Engineer: The target is a bacterial cytidine deaminase, and the binder is a helical minibinder of 88 residues.

Target sequence: MKERNRSADSMDDSIVELIRPARRARRNAVTPLTHHAVGAALEDDDGKVWIGCDIESRYPGHGITAERVALYSALASGARSFRRIAVVGTVGDGLPRPCGASLEALIEHAPNLQIILFNPGISEWASYQIRELLPSPDNISI

Starting binder: NRKEVNKAAKKLWKFENEVLAEAKEVAKATGSLDEFLDLPQQLDIAIDELEEELEEGVTEEEMDEKVEEMKKEIEKSSEEFIEEVLNR

Predicted starting complex, target first:
């Protein structure tokens, strides 16, 4: 992952235009436990963007990540095909990698998704194909 | 105008990394990360305000001036945070 990190200066306009709604969504995050706010912007094949933000819960398993909010919002509205997702977060000194549950949900509905990660606190970003972030494709019932 | 918004956003995102780095390290060292997190939230709000103004048709020169004003405000807030935390 670190070898793929690039300076924010290298983002082209297309990437910036997806990062912006993800940053706006991040402001709405409900993270009273960790204060680790993440926002996501999921682009469907028609170019429409669906947003999400982290929503924590004190009850284990009841929270939902920015990525899944964006995905489930899009699915609930009838969208079925997706090109890219941008994920923005400032936690730590690294990029905001989606958790395993979020990756599993995303790959189920978008097996060739491009994942763009941005941490403005270190001014770095990276782009992956979703299969690069999963430990093994055999662990996913697709 | 989209090109101008993207240019301004990238300037502010680089600025966040440059100006908040010291405050972040101070917050880690003093156990004040919760209070520090207000600073990147202020930047996010400022960027959203810039985007709204560009949709209203501000010029590139006007945008550069607003970016510089926002930088000054964030620098002041960062310095105030550091001073407050270190003087406890």
């Amino acid at each position: 992952m670190k070898e793929r990190n690039r300076s924010a200066d290298s983002m082209d306009d297309s990437i910036v235009e997806l990062i912006r709604p993800a940053r706006r969504a991040r402001r709405n995050a409900v993270t009273p436990l960790t204060h680790h706010a993440v926002g996501a912007a999921l682009e469907d094949d028609d170019g429409k963007v669906w947003i999400g933000c982290d929503i924590e819960s004190r009850y284990p398993g009841h929270g939902i990540t920015a990525e899944r909010v964006a995905l489930y919002s899009a699915l609930a509205s009838g969208a079925r095909s997706f090109r890219r997702i941008a994920v923005v977060g400032t936690v730590g000194d690294g990029l905001p990698r989606p958790c395993g549950a979020s990756l599993e949900a995303l790959i189920e509905h978008a097996p060739n998704l491009q994942i763009i990660l941005f941490n403005p606190g270190i001014s770095e970003w990276a782009s992956y194909q979703i299969r690069e972030l999963l430990p093994s494709p055999d662990n996913i019932s697709i | 105008n989209r090109k101008e918004v993207n240019k301004a956003a990238k300037k502010l995102w680089k600025f966040e990394n440059e100006v908040l780095a010291e405050a972040k390290e101070v917050a880690k060292a003093t156990g004040s990360l919760d209070e520090f997190l207000d600073l990147p939230q202020q930047l996010d709000i400022a960027i959203d305000e810039l985007e709204e103004e560009l949709e209203e048709g501000v010029t590139e020169e006007e945008m550069d001036e607003k970016v510089e004003e926002m930088k000054k405000e964030i620098e002041k807030s960062s310095e105030e945070f550091i001073e407050e935390v270190l003087n406890r």

What is the site like?

Analyst: One target helix presents R20, R23, R24, R26 and R27, with an acidic stretch nearby and loops around H35, T90 and G121. Every structure and binding outcome here is a computer prediction rather than a measurement.

Engineer: In binder helix 1, E16 forms a salt bridge with target R23 and rests against P120. Explain what E16Y does to binding.

Analyst: It greatly enhances predicted binding and becomes the current lead. Tyrosine lies against target P120 and G121 and hydrogen-bonds to their backbone. Covering this loop probably outweighs the lost salt bridge.

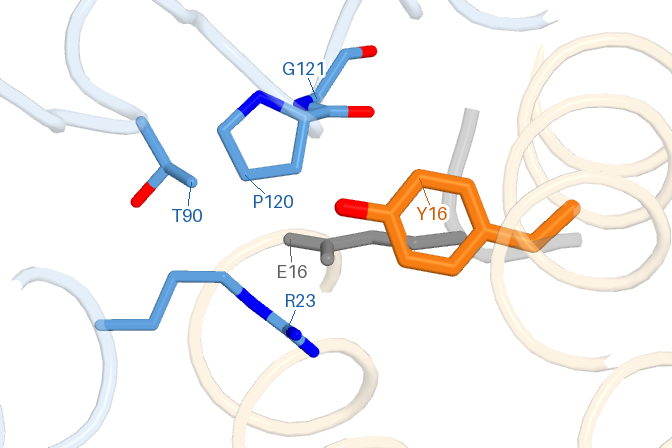
E16Y near target R23, P120 and G121, with the old side chain gray, the new one orange and target residues blue. Each close-up shows one of several predicted models, with close polar atoms joined by dashes; only those that persist from model to model count as bonds in the text.

Engineer: P40, in helix 2, only grazes target G121. Would you keep P40Q or drop it?

Analyst: Keep it; modelled binding improves, so it joins E16Y in the current lead. Glutamine contacts target T90 and G121 and hydrogen-bonds to the G121 backbone, probably benefiting from a reach and polarity that proline lacks.

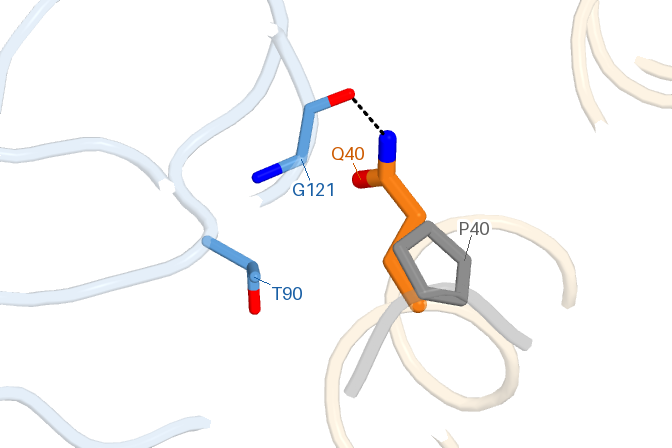
P40Q beside target T90 and G121.

Engineer: E52, in helix 2, touches target R24 and pairs with R27. Does E52D retain less affinity than the current lead?

Analyst: Yes, it is predicted to retain less. Aspartate pairs with target R20, R24 and R27, but binder D48 loses its bridge to R24, and binder N6 its bonds to D13 and R20. The shorter acid may rearrange the network unfavorably.

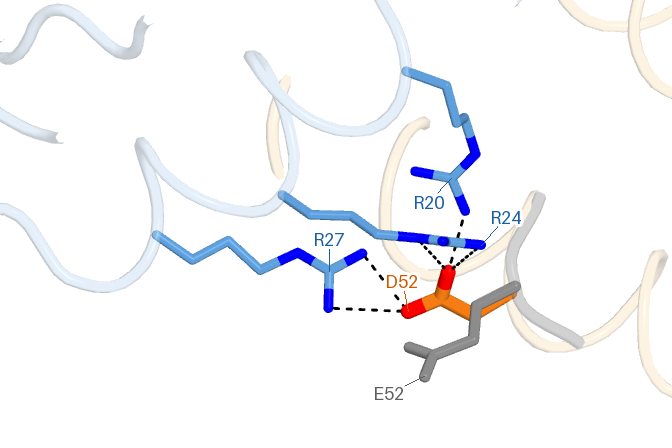
E52D with target R20, R24 and R27.

Engineer: W13, in helix 1, nestles against target M11, I19, R23 and F118, and its backbone bonds to S123. Should W13F go into affinity maturation?

Analyst: No; it seems to undermine predicted binding badly. The binder docks differently, with phenylalanine against target P120 and G121. The smaller ring probably fills tryptophan's place poorly.

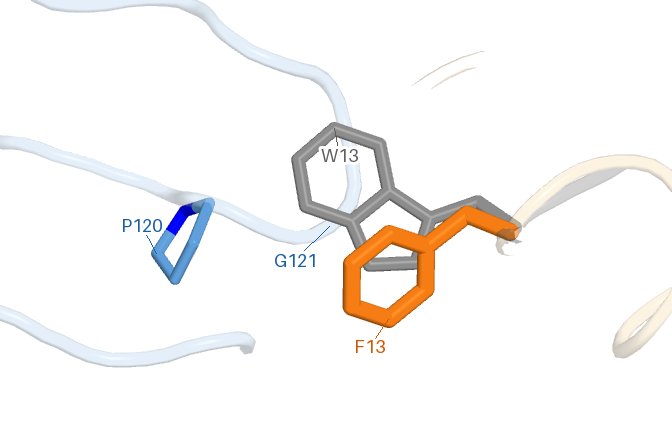
W13F with target P120 and G121.

Engineer: Q41, in helix 2, hydrogen-bonds to the backbone of target H35 and A37. What does Q41H do?

Analyst: It sharply impairs computed binding. Histidine bonds to target R26 and touches A37, but both backbone bonds vanish, as does the one from binder D38 to target H36. The ring apparently cannot match glutamine's geometry.

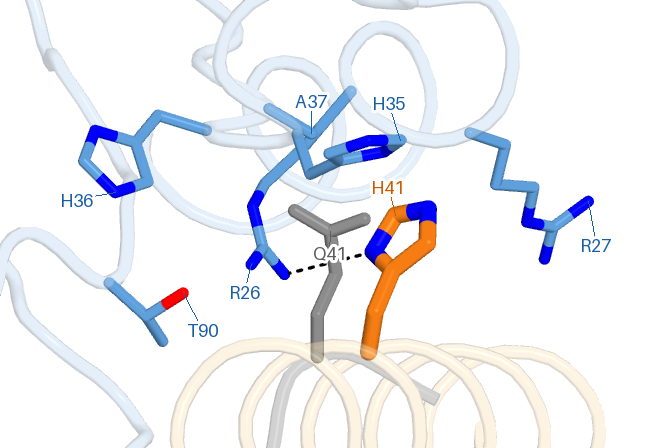
Q41H near target R26, H35 and A37.

Engineer: Would you keep or drop Q41G, at that same loop-contacting glutamine?

Analyst: Drop it; predicted binding suffers greatly. Glycine makes no lasting target contact, and binder D38 again loses target H36. That suggests glutamine actively secures the loop.

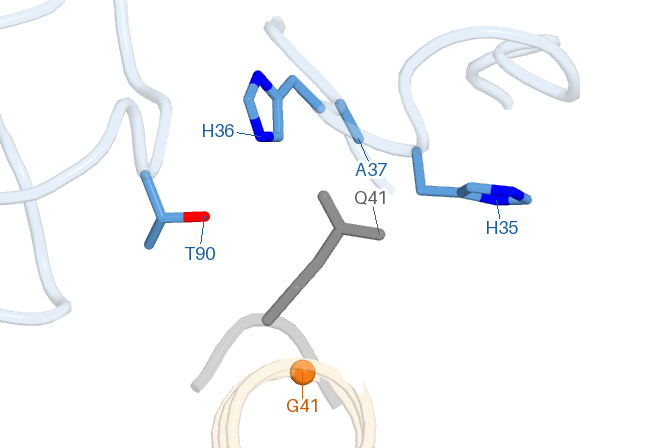
Q41G opposite target H35, H36 and A37.

Engineer: K10, in helix 1, lies against target M11 and bonds to its backbone. Does K10H retain less affinity?

Analyst: Yes, far less in the prediction. The binder adopts another pose, where histidine just brushes target S123. It probably lacks lysine's flexible reach to M11.

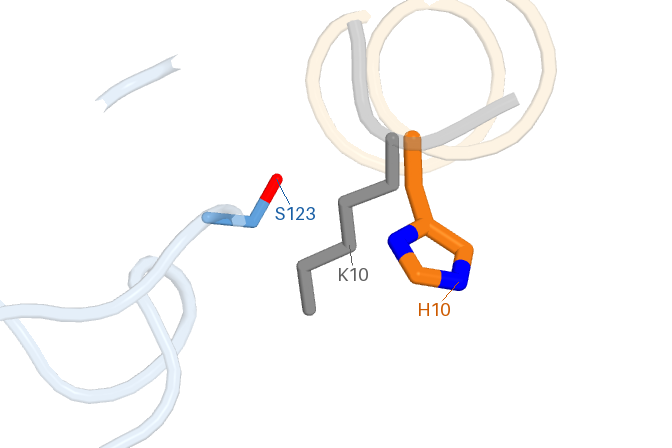
K10H with target S123.

Engineer: N17, in helix 1, bonds to the backbone of target G121 and touches I122. Should N17Y go into maturation?

Analyst: No; expected binding falls steeply. Tyrosine touches target G121 without the hydrogen bond, and binder Y16 loses its packing there. A second large ring may crowd the loop.

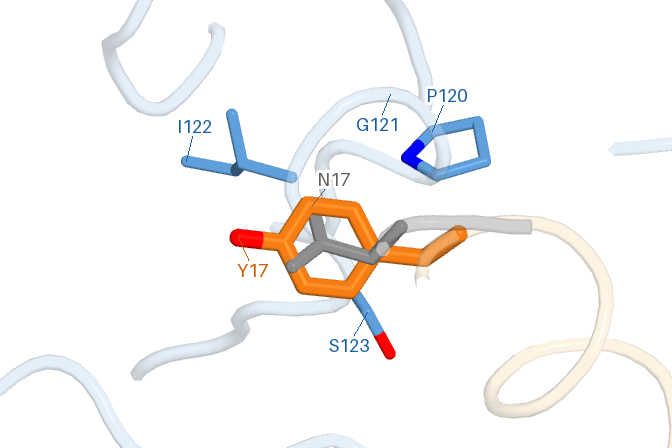
N17Y beside target P120, G121, I122 and S123.

Engineer: Return to binder Q41 and its bonds to target H35 and A37. Explain what Q41K does.

Analyst: It severely impairs modelled binding. Lysine only skims target R27, and the loop bonds disappear. It likely cannot replace the amide, and nearby arginines may repel it.

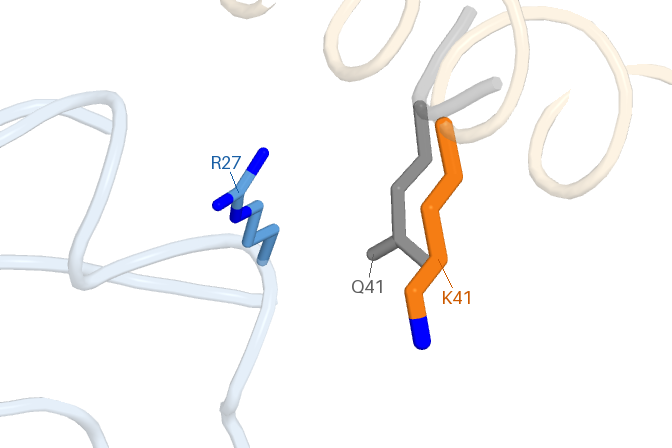
Q41K with target R27.

Engineer: Would you keep Q41I, which puts a hydrophobic side chain in place of that amide?

Analyst: Drop it; predicted binding suffers, though less than with the other substitutions here. Isoleucine rests against target T90, perhaps partly compensating. Each replacement loses both backbone bonds and binder D38's bond to target H36.

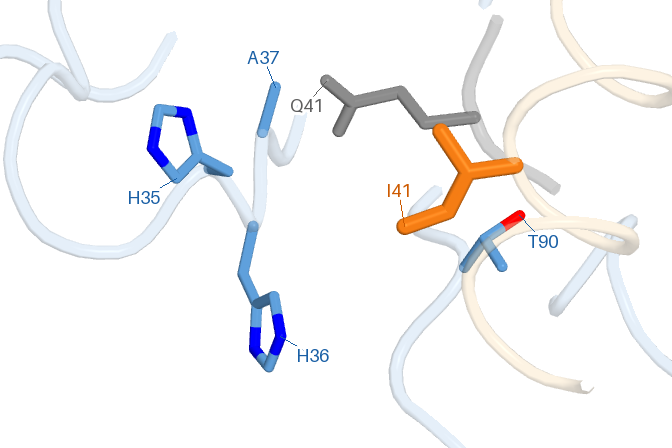
Q41I near target H35, H36, A37 and T90.

Engineer: Does K10Y, replacing the lysine that contacts target M11, retain less affinity?

Analyst: Yes, computed affinity falls, though less than with histidine. The pose changes again, leaving tyrosine in faint contact with target S123. Losing M11 is the likely cost; the contacts don't explain the milder decline.

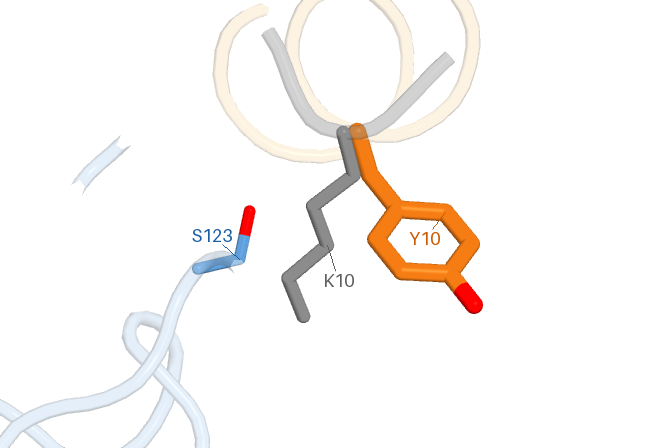
K10Y with target S123.

Engineer: N6, in helix 1, hydrogen-bonds to target D13, E17 and R20 and touches V16. Should N6H go into maturation?

Analyst: No; it seems to weaken predicted binding drastically. The binder settles differently, with histidine against target A8. A compact amide that both donates and accepts hydrogen bonds probably suits those mixed charges better.

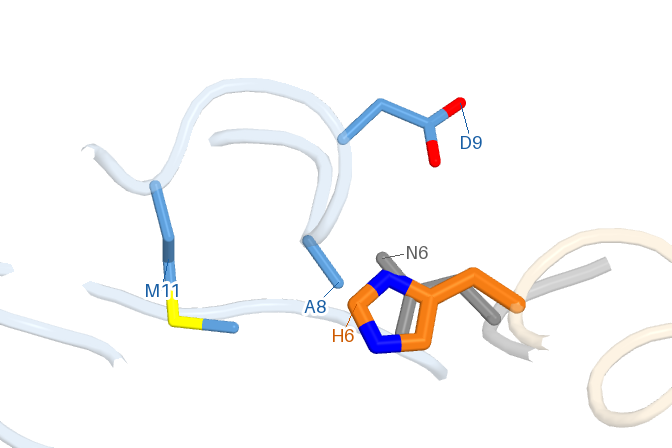
N6H with target A8, D9 and M11.

Engineer: D48, in helix 2, lies against target R24 and forms salt bridges with R24 and R27. What does D48K do?

Analyst: It heavily impairs predicted binding. No reliable arrangement emerges, so new contacts can't be assigned. Repulsion between lysine and the target's arginines is the likely cause.

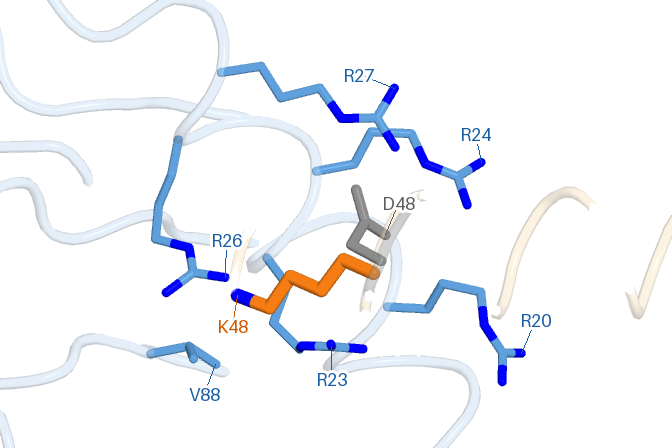
D48K with target R20, R23, R24, R26 and R27.

Engineer: V5, in helix 1, makes only glancing contact with target R20. Keep V5I or drop it?

Analyst: Keep it; modelled binding improves, and it joins E16Y/P40Q in the current lead. Isoleucine also just grazes target R20, so the contacts don't explain the gain.

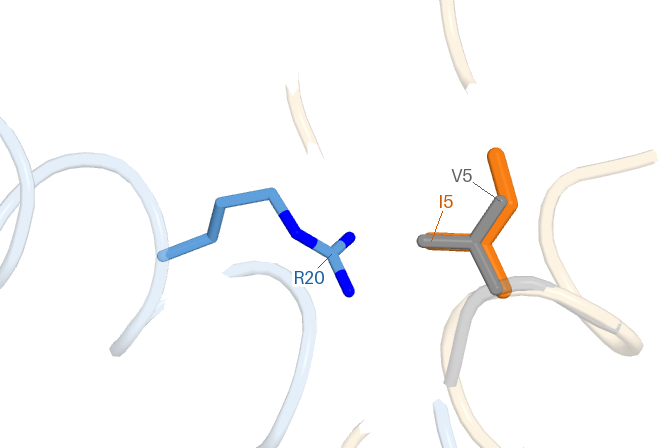
V5I beside target R20.

Engineer: In this lead, binder W13 sits against target M11, R23 and F118. Does W13F retain less affinity here?

Analyst: Yes, far less is predicted. Phenylalanine keeps target R23 and F118, adds A8 and P120, and bonds to S123 through its backbone. But it loses M11, as before, and binder N17 loses its bond to target G121. Tryptophan's broader ring seems to matter.

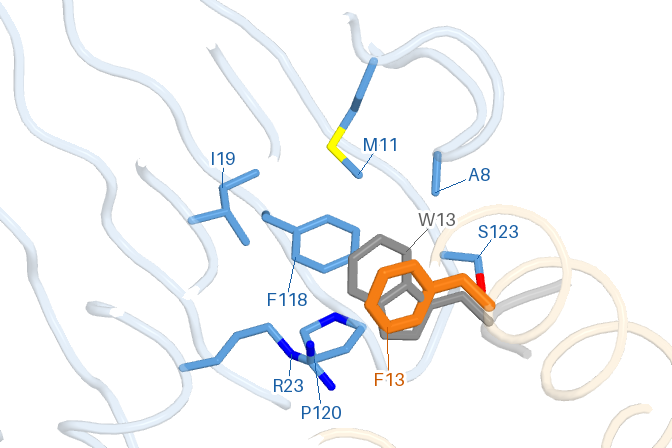
W13F among target A8, M11, R23, F118, P120 and S123.

Engineer: Should K10G, removing the side chain that bonds to target M11, go into maturation?

Analyst: No; expected binding drops sharply. The pose shifts, glycine scarcely reaches target S123, and binder N6 loses target D13, V16 and E17. Both rings and glycine move the binder, suggesting that lysine helps position helix 1.

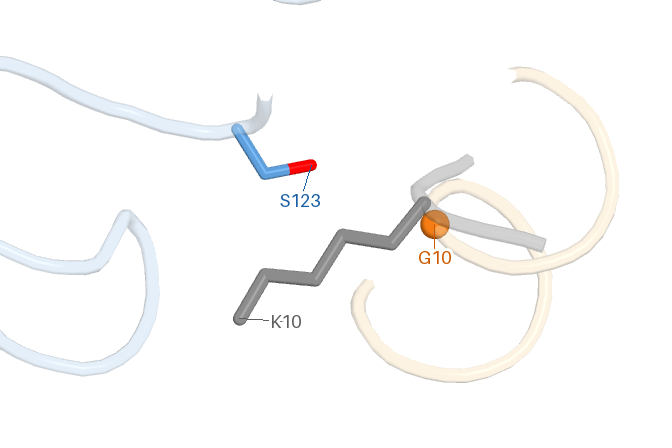
K10G with target S123.

Engineer: Which design is best overall?

Analyst: V5I/E16Y/P40Q, with a confidently modelled interface and predicted binding far better than at the start.

Final binder: NRKEINKAAKKLWKFYNEVLAEAKEVAKATGSLDEFLDLQQQLDIAIDELEEELEEGVTEEEMDEKVEEMKKEIEKSSEEFIEEVLNR

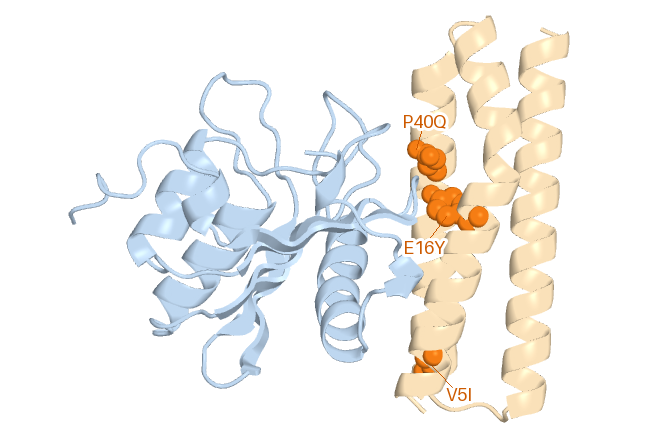
The final complex, with the target pale blue, the binder pale orange and the substituted side chains as orange spheres.

Engineer: What does this target want from a binder?

Analyst: On helix 1, the predictions favor a small amide at N6 for target D13, E17 and R20, lysine at K10 for the M11 backbone, and tryptophan at W13 against M11, R23 and F118. The target's P120 and G121 loop suits binder Y16 with a compact N17 alongside. Isoleucine is preferred to valine at position 5, for unclear reasons.

On helix 2, they favor glutamines that bond to target backbone: Q40 to G121, and Q41 to H35 and A37. The binder's acidic D44, D48, E51, E52 and E55 meet the target's arginines, though only D48 and E52 are probed by substitution.

They disfavor lysine at binder position 48, a shorter acid at 52, a smaller ring at 13, and every replacement tried at 6, 10, 17 and 41. Extra contacts alone don't ensure better predicted binding, particularly when existing hydrogen bonds are lost.